# A nanobody against the RusA endodeoxyribonuclease

The starting design is a 120-residue nanobody (VHH) that sits against the crossover junction endodeoxyribonuclease RusA, using its three CDR loops and part of its framework. Every structure and binding outcome here comes from prediction, and none from measurement.

Target sequence: MVKIILDAEIPLSPPSVNTYWRANGNRRFITPKGVKFKKDMGYWVKPVMSDKRLKCELTLHFATKRKADIDNFTKAIFDSLVQNGLCVDDEQFDELHIKRGEVIKGGLIKIRVIEI

Starting design: QVQLVESGGGLVQAGGSLRLSCAASGFTLSNYNVGWYRQAPGKQRELVAAINIFGRTNYADFVEGRFTISRGNAKNTVYLQMNSLSVEDTAVYYCATFNLNIYGELISYWGQGTQVTVSS

Backbone model:
Amino acid sequence: MVKIILDAEIPLSPPSVNTYWRANGNRRFITPKGVKFKKDMGYWVKPVMSDKRLKCELTLHFATKRKADIDNFTKAIFDSLVQNGLCVDDEQFDELHIKRGEVIKGGLIKIRVIEI
Amino acid sequence: QVQLVESGGGLVQAGGSLRLSCAASGFTLSNYNVGWYRQAPGKQRELVAAINIFGRTNYADFVEGRFTISRGNAKNTVYLQMNSLSVEDTAVYYCATFNLNIYGELISYWGQGTQVTVSS
């Protein structure tokens, strides 16, 4: 039996990998934009603290028609789920289904997370 | 040096109350998501209640309004107030903490557990 632990349309624009991470020697750390995004996600993300294997279904509605690689936004989204306590560790995600949606002013993240 | 210690378990009659405490040393608990989990013999561990770093809470369906998770930040402690206990609440209760560091790496700590036994 599947259990849906997040099913939301979140009116936020996630930061890309280029604005989420910043170099510190041979390691990366999260920028202030990344920290803000993770906090803002908390208005939609309940601390379910699932320790099960997870599937994520993700539709990204970018704010503009500018070119964007849809896979550049997944790290910020997954980190926001962990930091808000939807799950314990982003290693729990076994499946990611991601697609581009139509442009929506301000951006929109349509997301569904399922325990498998 | 880093420790997470549960206390407040014990034997209680059905309908009674217990308050569990989860005290941290060596780190600041208010910077972590905190979950109370329980495990009865022969059953899988399950979440009871959680509070994230922003103060939002979540409860398992079986809690049915009987339990309350809260933070005592001045005492570096998280509490679980358990009211209207029934035999089905008998389990070892664990406190666990989770957050990402500035490099996006998981940091987690688990307590050793405290036994709660509800007699009919």

Numbering runs sequentially along each chain, not by an antibody scheme. The target's Pro47–Met49 loop lies against binder residues Leu47, Ala50, Asn52, Asn58 and Phe98. Binder Asn33 touches the same loop and hydrogen-bonds to the backbone of target Val82 and Gln83, at the end of a helix. In CDR2, Phe54 and Arg56 meet another target helix at Lys39 and Gly42, while CDR3 extends to the target's Arg27–Ile30 strand.

Each variant is made from, and compared with, the baseline: the best design so far, initially the starting one.

## The Pro47–Met49 loop and neighbouring target helices

The Asn58Thr/Leu100Met variant should bind the target about as well as the baseline does. Thr58 still rests on target Pro47, and Met100, nonpolar like leucine, still lies against target Asp79 and Val82. The replacements appear to do the same jobs as the originals, and neither is kept.

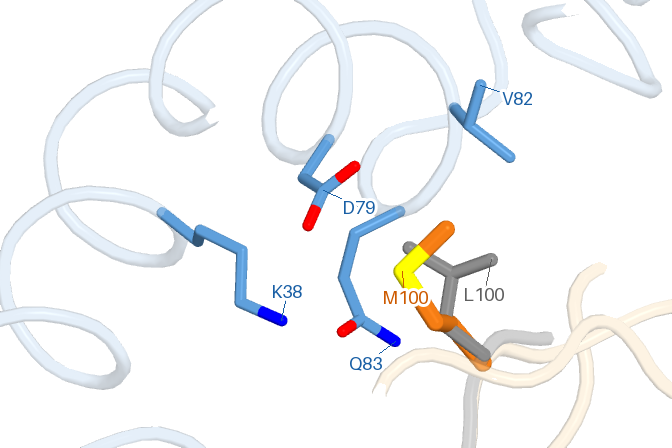
Leu100Met near target Lys38, Asp79, Val82 and Gln83, with the old side chain gray, the new one orange and target residues blue. Here and below, any dashes link polar atoms that lie close in one sampled model; the description keeps to bonds found in a majority of the models.

In the prediction, Asn52Thr/Arg56Ile/Phe98Gly appears to compromise binding. Positions 52 and 56 lose their hydrogen bonds to the target backbone at Asn84 and Gly42, respectively. Glycine, lacking a side chain, only grazes target Met49 and Val88, which the phenyl ring covered. Any of these losses could contribute.

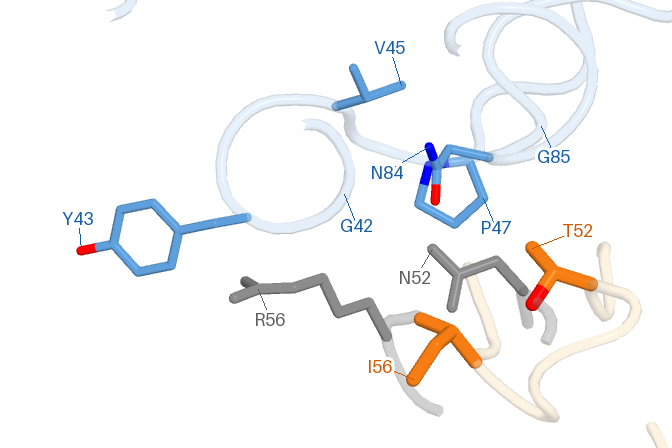
Asn52Thr and Arg56Ile near target Gly42, Pro47 and Asn84.

When introduced into this binder, Asn33Trp/Leu100Asn impairs predicted binding. Trp33 spreads over target Met49, Asn84 and Gly85 but gives up the hydrogen bond to the Val82 backbone. Polar Asn100 fails to reproduce leucine's packing against target Asp79 and Val82. The indole's extra reach apparently does not offset the losses.

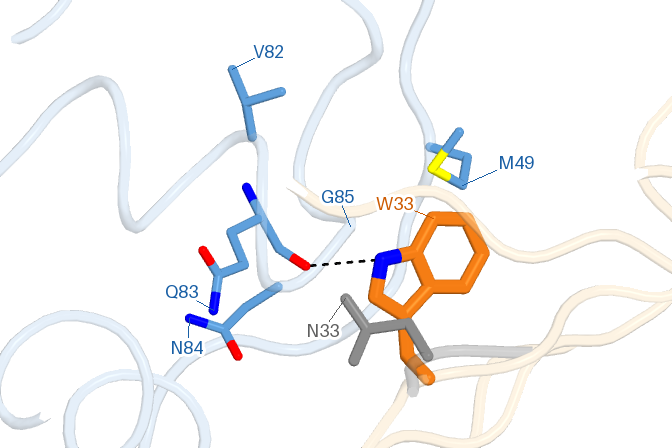
Asn33Trp near target Met49 and Val82–Gly85, with the old binder laid onto the new pose.

Against the baseline, Phe54Glu/Asn58Trp/Phe98Leu is predicted to leave the nanobody a poorer binder. Glu54 touches target Gly42 in place of Lys39 and Asn84, Trp58 adds target Val48, and Leu98 keeps its predecessor's partners. Binder Arg56 also loses its hydrogen bond and comes close to target Lys46, where like charges may repel.

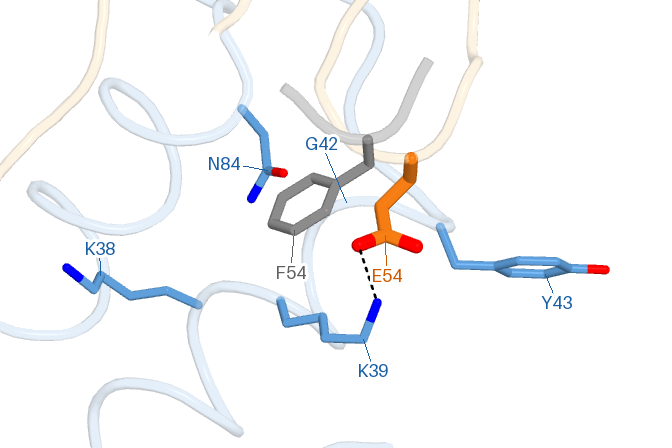
Phe54Glu near target Lys39, Gly42, Tyr43 and Asn84.

With Asn33Trp/Phe54Tyr/Tyr103Asp, the complex is expected to form less readily. Trp33 here makes no hydrogen bond to the target backbone, and Tyr54 moves to target Gly42 and Tyr43. Asp103 trades aromatic packing on target Arg27 and Phe29 for a salt bridge with Arg28. Tryptophan at 33 again accompanies a setback, though it is not tested alone.

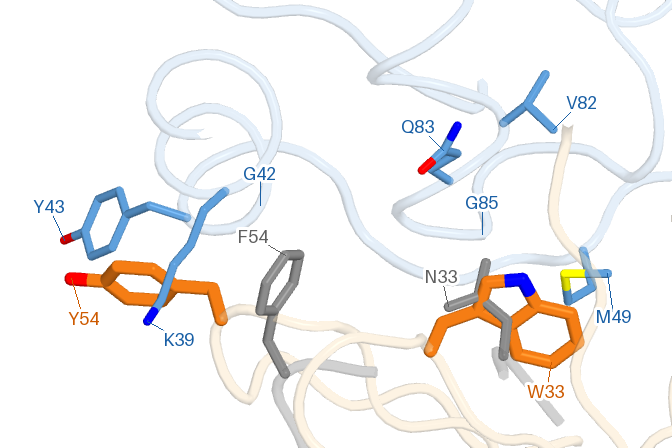
Asn33Trp and Phe54Tyr near target Gly42, Tyr43, Met49 and Gln83.

The Ile53Leu/Asn58Arg variant is predicted to bind far less avidly than the baseline. Leu53 only brushes target Gln83, where isoleucine sat closely, while Arg58 lies on target Pro47 and Val48. Binder Leu106 leaves target Val88, but that also happens in the neutral first variant. These modest changes do not explain so large a drop.

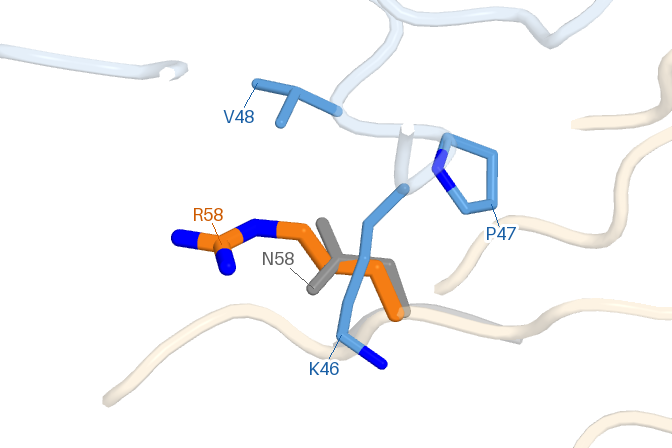
Asn58Arg beside target Lys46, Pro47 and Val48.

## CDR3 and the target strand

In the model, Tyr103Pro/Glu105Leu appears to weaken binding. Tyrosine lay against target Arg27 and Phe29, and glutamate paired with the charge of Arg27. Neither replacement holds a lasting contact. This suggests that an aromatic ring and a nearby acid suit the strand, although proline may also reshape the loop.

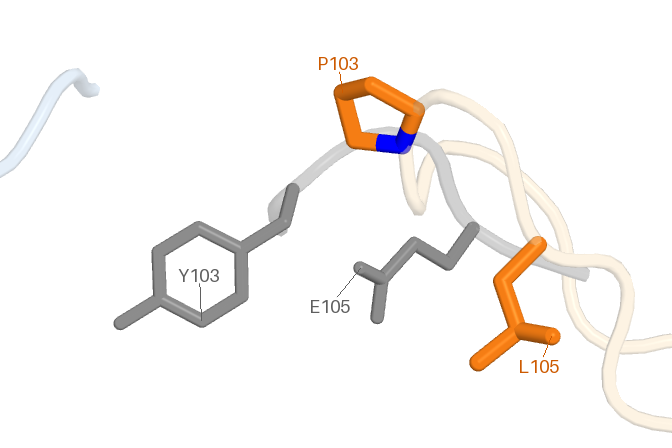
Tyr103Pro and Glu105Leu, with the old binder laid onto the new pose and no target residue near enough to draw.

## CDR2 and the base of CDR3

Introducing Arg56Ile/Phe98Gly/Asn99Pro impairs computed binding. Ile56 loses the hydrogen bond to target Gly42, and Gly98 scarcely reaches target Met49 and Val88. Pro99 finds target Val82, Val88 and Asp89, but it has no side-chain amide to maintain the bond to Gln83.

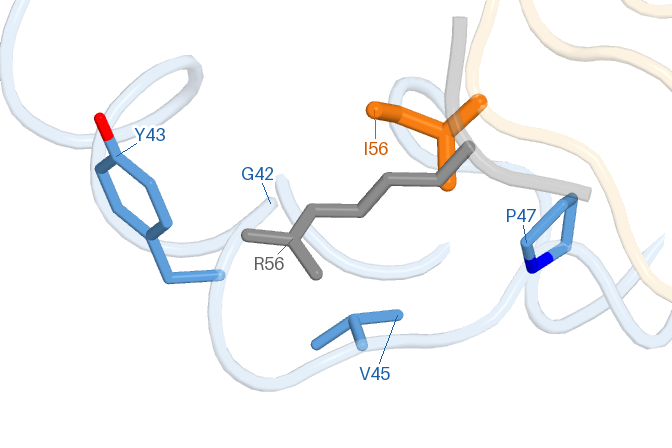
Arg56Ile near target Gly42, Tyr43, Val45 and Pro47.

Arg56Ile/Phe98Ala/Asn99Pro is predicted to give a far poorer binder than the baseline. The nanobody cannot be placed reliably on the target, so there are no new contacts to interpret. Only alanine in place of glycine at 98 separates this variant from the previous one, and why a methyl group should matter so much is unclear.

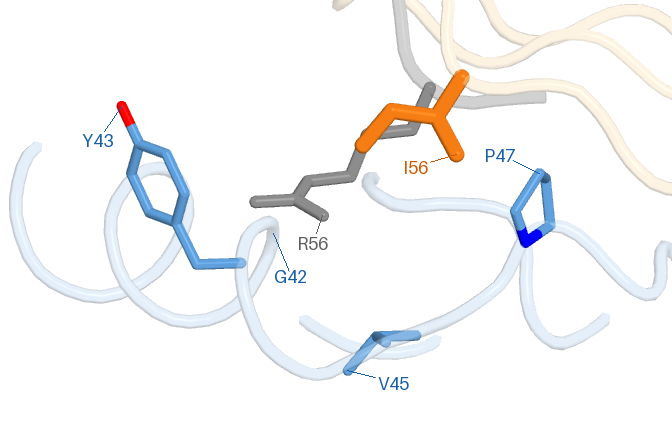
Arg56Ile in the Ala98 variant, with target Gly42, Tyr43, Val45 and Pro47.

With Ile53Tyr/Arg56Val/Asn58Ile, the modelled complex forms less readily. Tyr53 stays on target Gln83, Val56 moves to target Pro47, and Ile58 covers target Pro47 and Val48. The hydrogen bond to target Gly42 is gone, and added hydrophobic contact on the loop seems insufficient to compensate.

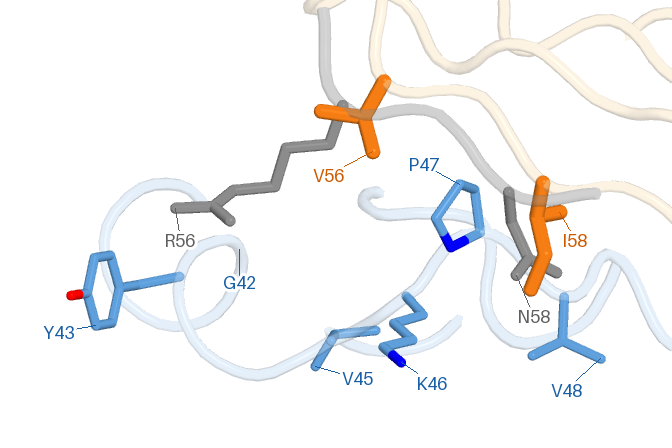
Arg56Val and Asn58Ile near target Gly42, Pro47 and Val48.

The Phe98Gly/Asn99Arg variant is expected to bind less avidly than the baseline. Gly98 abandons target Met49 and Val88, and Arg99 merely skims target Gln83, to which asparagine was hydrogen-bonded. Binder Leu47 also comes off target Met49, so poorer burial of that nonpolar patch is a plausible cost.

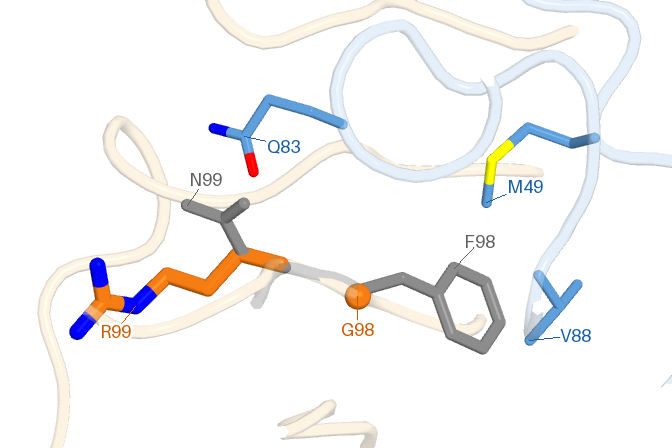
Phe98Gly and Asn99Arg near target Met49, Gln83 and Val88.

Ala50Ile/Arg56Met/Phe98Tyr appears to compromise predicted binding severely. No dependable binding pose emerges. Ala50 sits directly against target Pro47 and Met49, so a bulkier isoleucine may not fit, but its effect cannot be separated from those of the other mutations. The starting design remains the baseline.

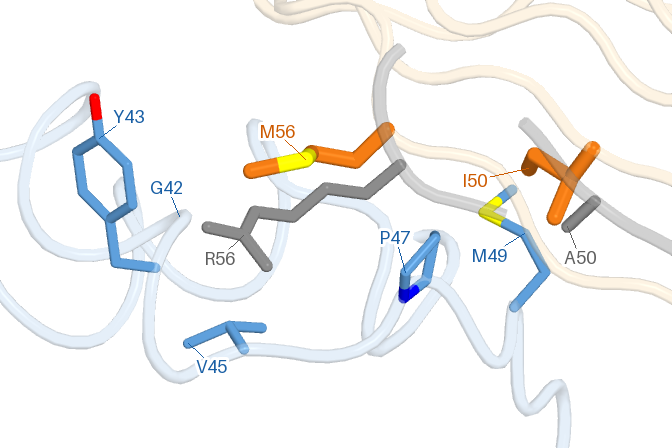
Arg56Met and Ala50Ile with target Gly42, Pro47 and Met49.

## The tip of CDR3

When introduced into this binder, Asn101Asp/Ile102Arg improves predicted binding. Position 101 has no stable target contact before or after, and Arg102 does not retain isoleucine's backbone pairing with target Ile30 in this model. Binder Leu100 and Leu106 also lose some packing. The contacts do not explain the gain. Both mutations enter the baseline.

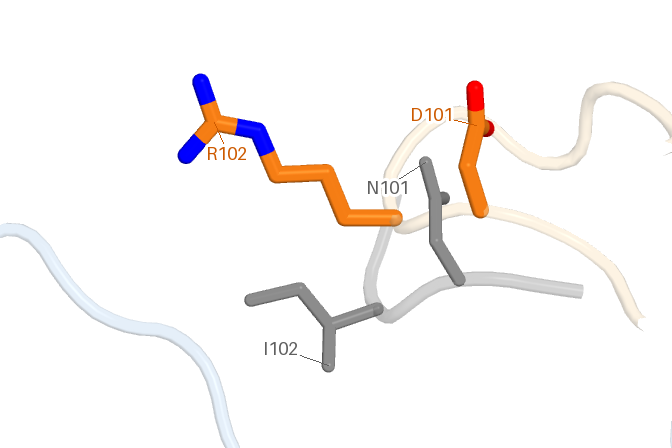
Ile102Arg and Asn101Asp, with the old binder laid onto the new pose and no target residue near enough to draw.

## CDR1, CDR2 and the target backbone

Against this baseline, Asn33Thr/Phe54Ser/Phe98Lys is predicted to make the nanobody a better binder. Thr33 keeps the bond to the target's Gln83 backbone and adds contact with Asn84. Ser54 replaces aromatic packing with a hydrogen bond to the target's Lys39 backbone, fitting against Gly42 and Tyr43. Lys98, whose long chain is largely nonpolar, still covers target Met49 and Val88, adds Val82 and bonds to the Val88 backbone.

The pose shifts as well. Binder Asn52 switches its backbone partner from target Asn84 to Gly42 and Val45, while binder Arg56 lets go of Gly42. Small polar side chains may allow a closer fit to the helices, though no single mutation can take the credit. All three are carried forward.

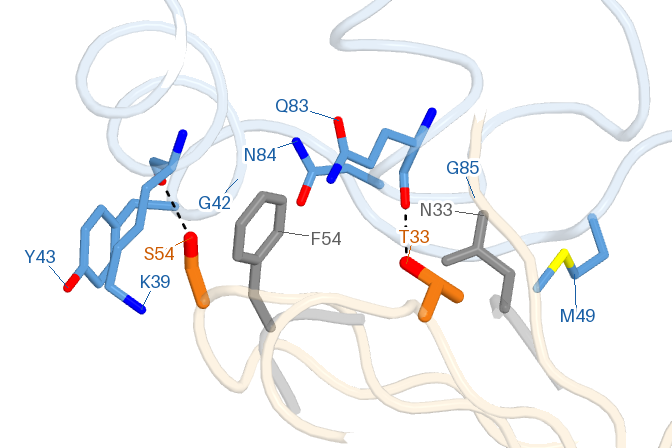
Asn33Thr and Phe54Ser near target Lys39, Gly42, Tyr43, Met49, Gln83 and Asn84.

With Asn52Leu/Lys98Val, the complex is predicted to form far less readily. Leucine resembles asparagine in size, but its side chain cannot hydrogen-bond to target Gly42 and Val45. The shorter Val98 retains only packing on target Val88, and binder Thr33 loses its bond to target Gln83. Framework contacts gained at target Met49 and Asp51 apparently cannot make up the difference, and the baseline stands.

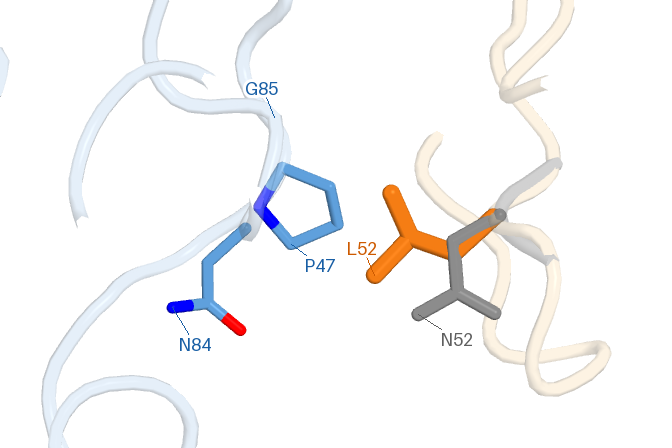
Asn52Leu near target Pro47, Asn84 and Gly85, with the old binder laid onto the new pose.

The Asn31Arg/Ile53Thr/Asn99Gly variant is expected to bind more avidly than the baseline. Position 31 goes from a glancing contact with target Gln83 to a hydrogen bond, made through the binder's backbone and not arginine's charged group. Thr53 keeps its backbone bond to target Lys39 and exchanges packing for a hydrogen bond to target Asn84. Gly99 gives up its bond to target Gln83, but the backbone of binder Leu100 now engages that residue.

Binder Thr33 also gains a bond to the target's Gly85 backbone, while binder Lys98 leaves target Val88. A better polar fit around the helix end plausibly underlies the gain, and all three mutations join the baseline.

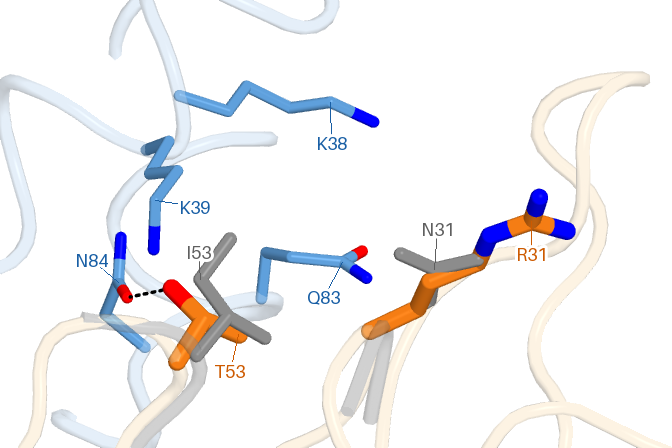
Ile53Thr and Asn31Arg near target Lys38, Lys39, Gln83 and Asn84.

In the prediction, Thr33Leu/Asn58Ala appears to compromise binding. Leu33 keeps target Met49 but loses threonine's bonds to the Gln83 and Gly85 backbone. Ala58 still touches target Pro47 but cannot bond to its backbone as the baseline's asparagine does. Removing these polar groups is a likely cause, and neither mutation is kept.

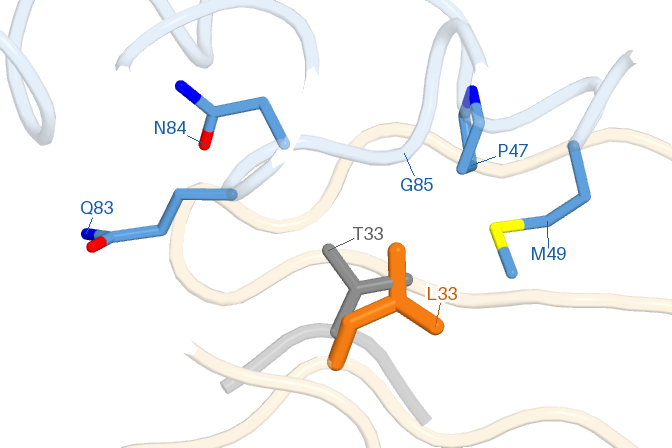
Thr33Leu near target Met49, Gln83, Asn84 and Gly85.

## The interface as a whole

The best design carries Asn31Arg, Asn33Thr, Ile53Thr, Phe54Ser, Phe98Lys, Asn99Gly, Asn101Asp and Ile102Arg. It is predicted to bind far better than the starting design, with a confidently modelled interface.

Final design: QVQLVESGGGLVQAGGSLRLSCAASGFTLSRYTVGWYRQAPGKQRELVAAINTSGRTNYADFVEGRFTISRGNAKNTVYLQMNSLSVEDTAVYYCATKGLDRYGELISYWGQGTQVTVSS

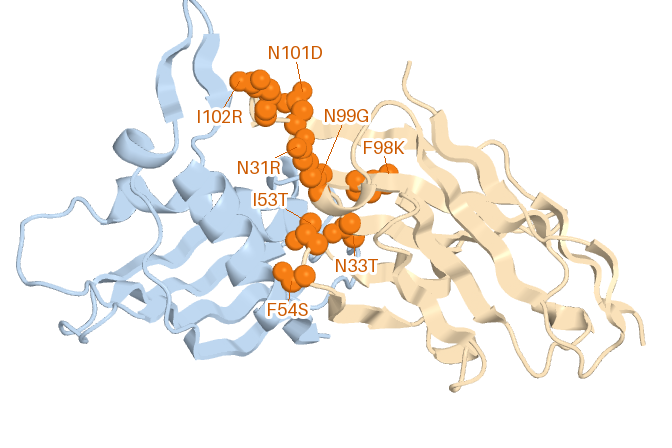
The whole final complex, with the target pale blue, the binder pale orange and side chains that differ from the start as orange spheres.

The predictions favor compact polar side chains facing the target's helices. Binder Thr33, Asn52 and Ser54 hydrogen-bond to the target backbone, and Thr53 to target Asn84, while the binder backbone at 31 and 100 engages target Gln83. Binder Arg56 and Asn58 extend the network to the target backbone at Tyr43, Trp44 and Pro47.

They also favor nonpolar cover for target Pro47 and Met49, supplied by binder Leu47, a small Ala50 and a long side chain at 98, which need not be aromatic. At the strand, binder Tyr103 lies on target Arg27 and Phe29, and in the final model binder Arg102 pairs its backbone with target Ile30.

The predictions disfavor combinations that put hydrophobic residues at binder positions 33, 52 or 56, enlarge 50, shrink 98 or remove the ring at 103. Because the mutations come in groups, these preferences are inferences, but together they argue against trading this target's backbone hydrogen bonds for extra bulk.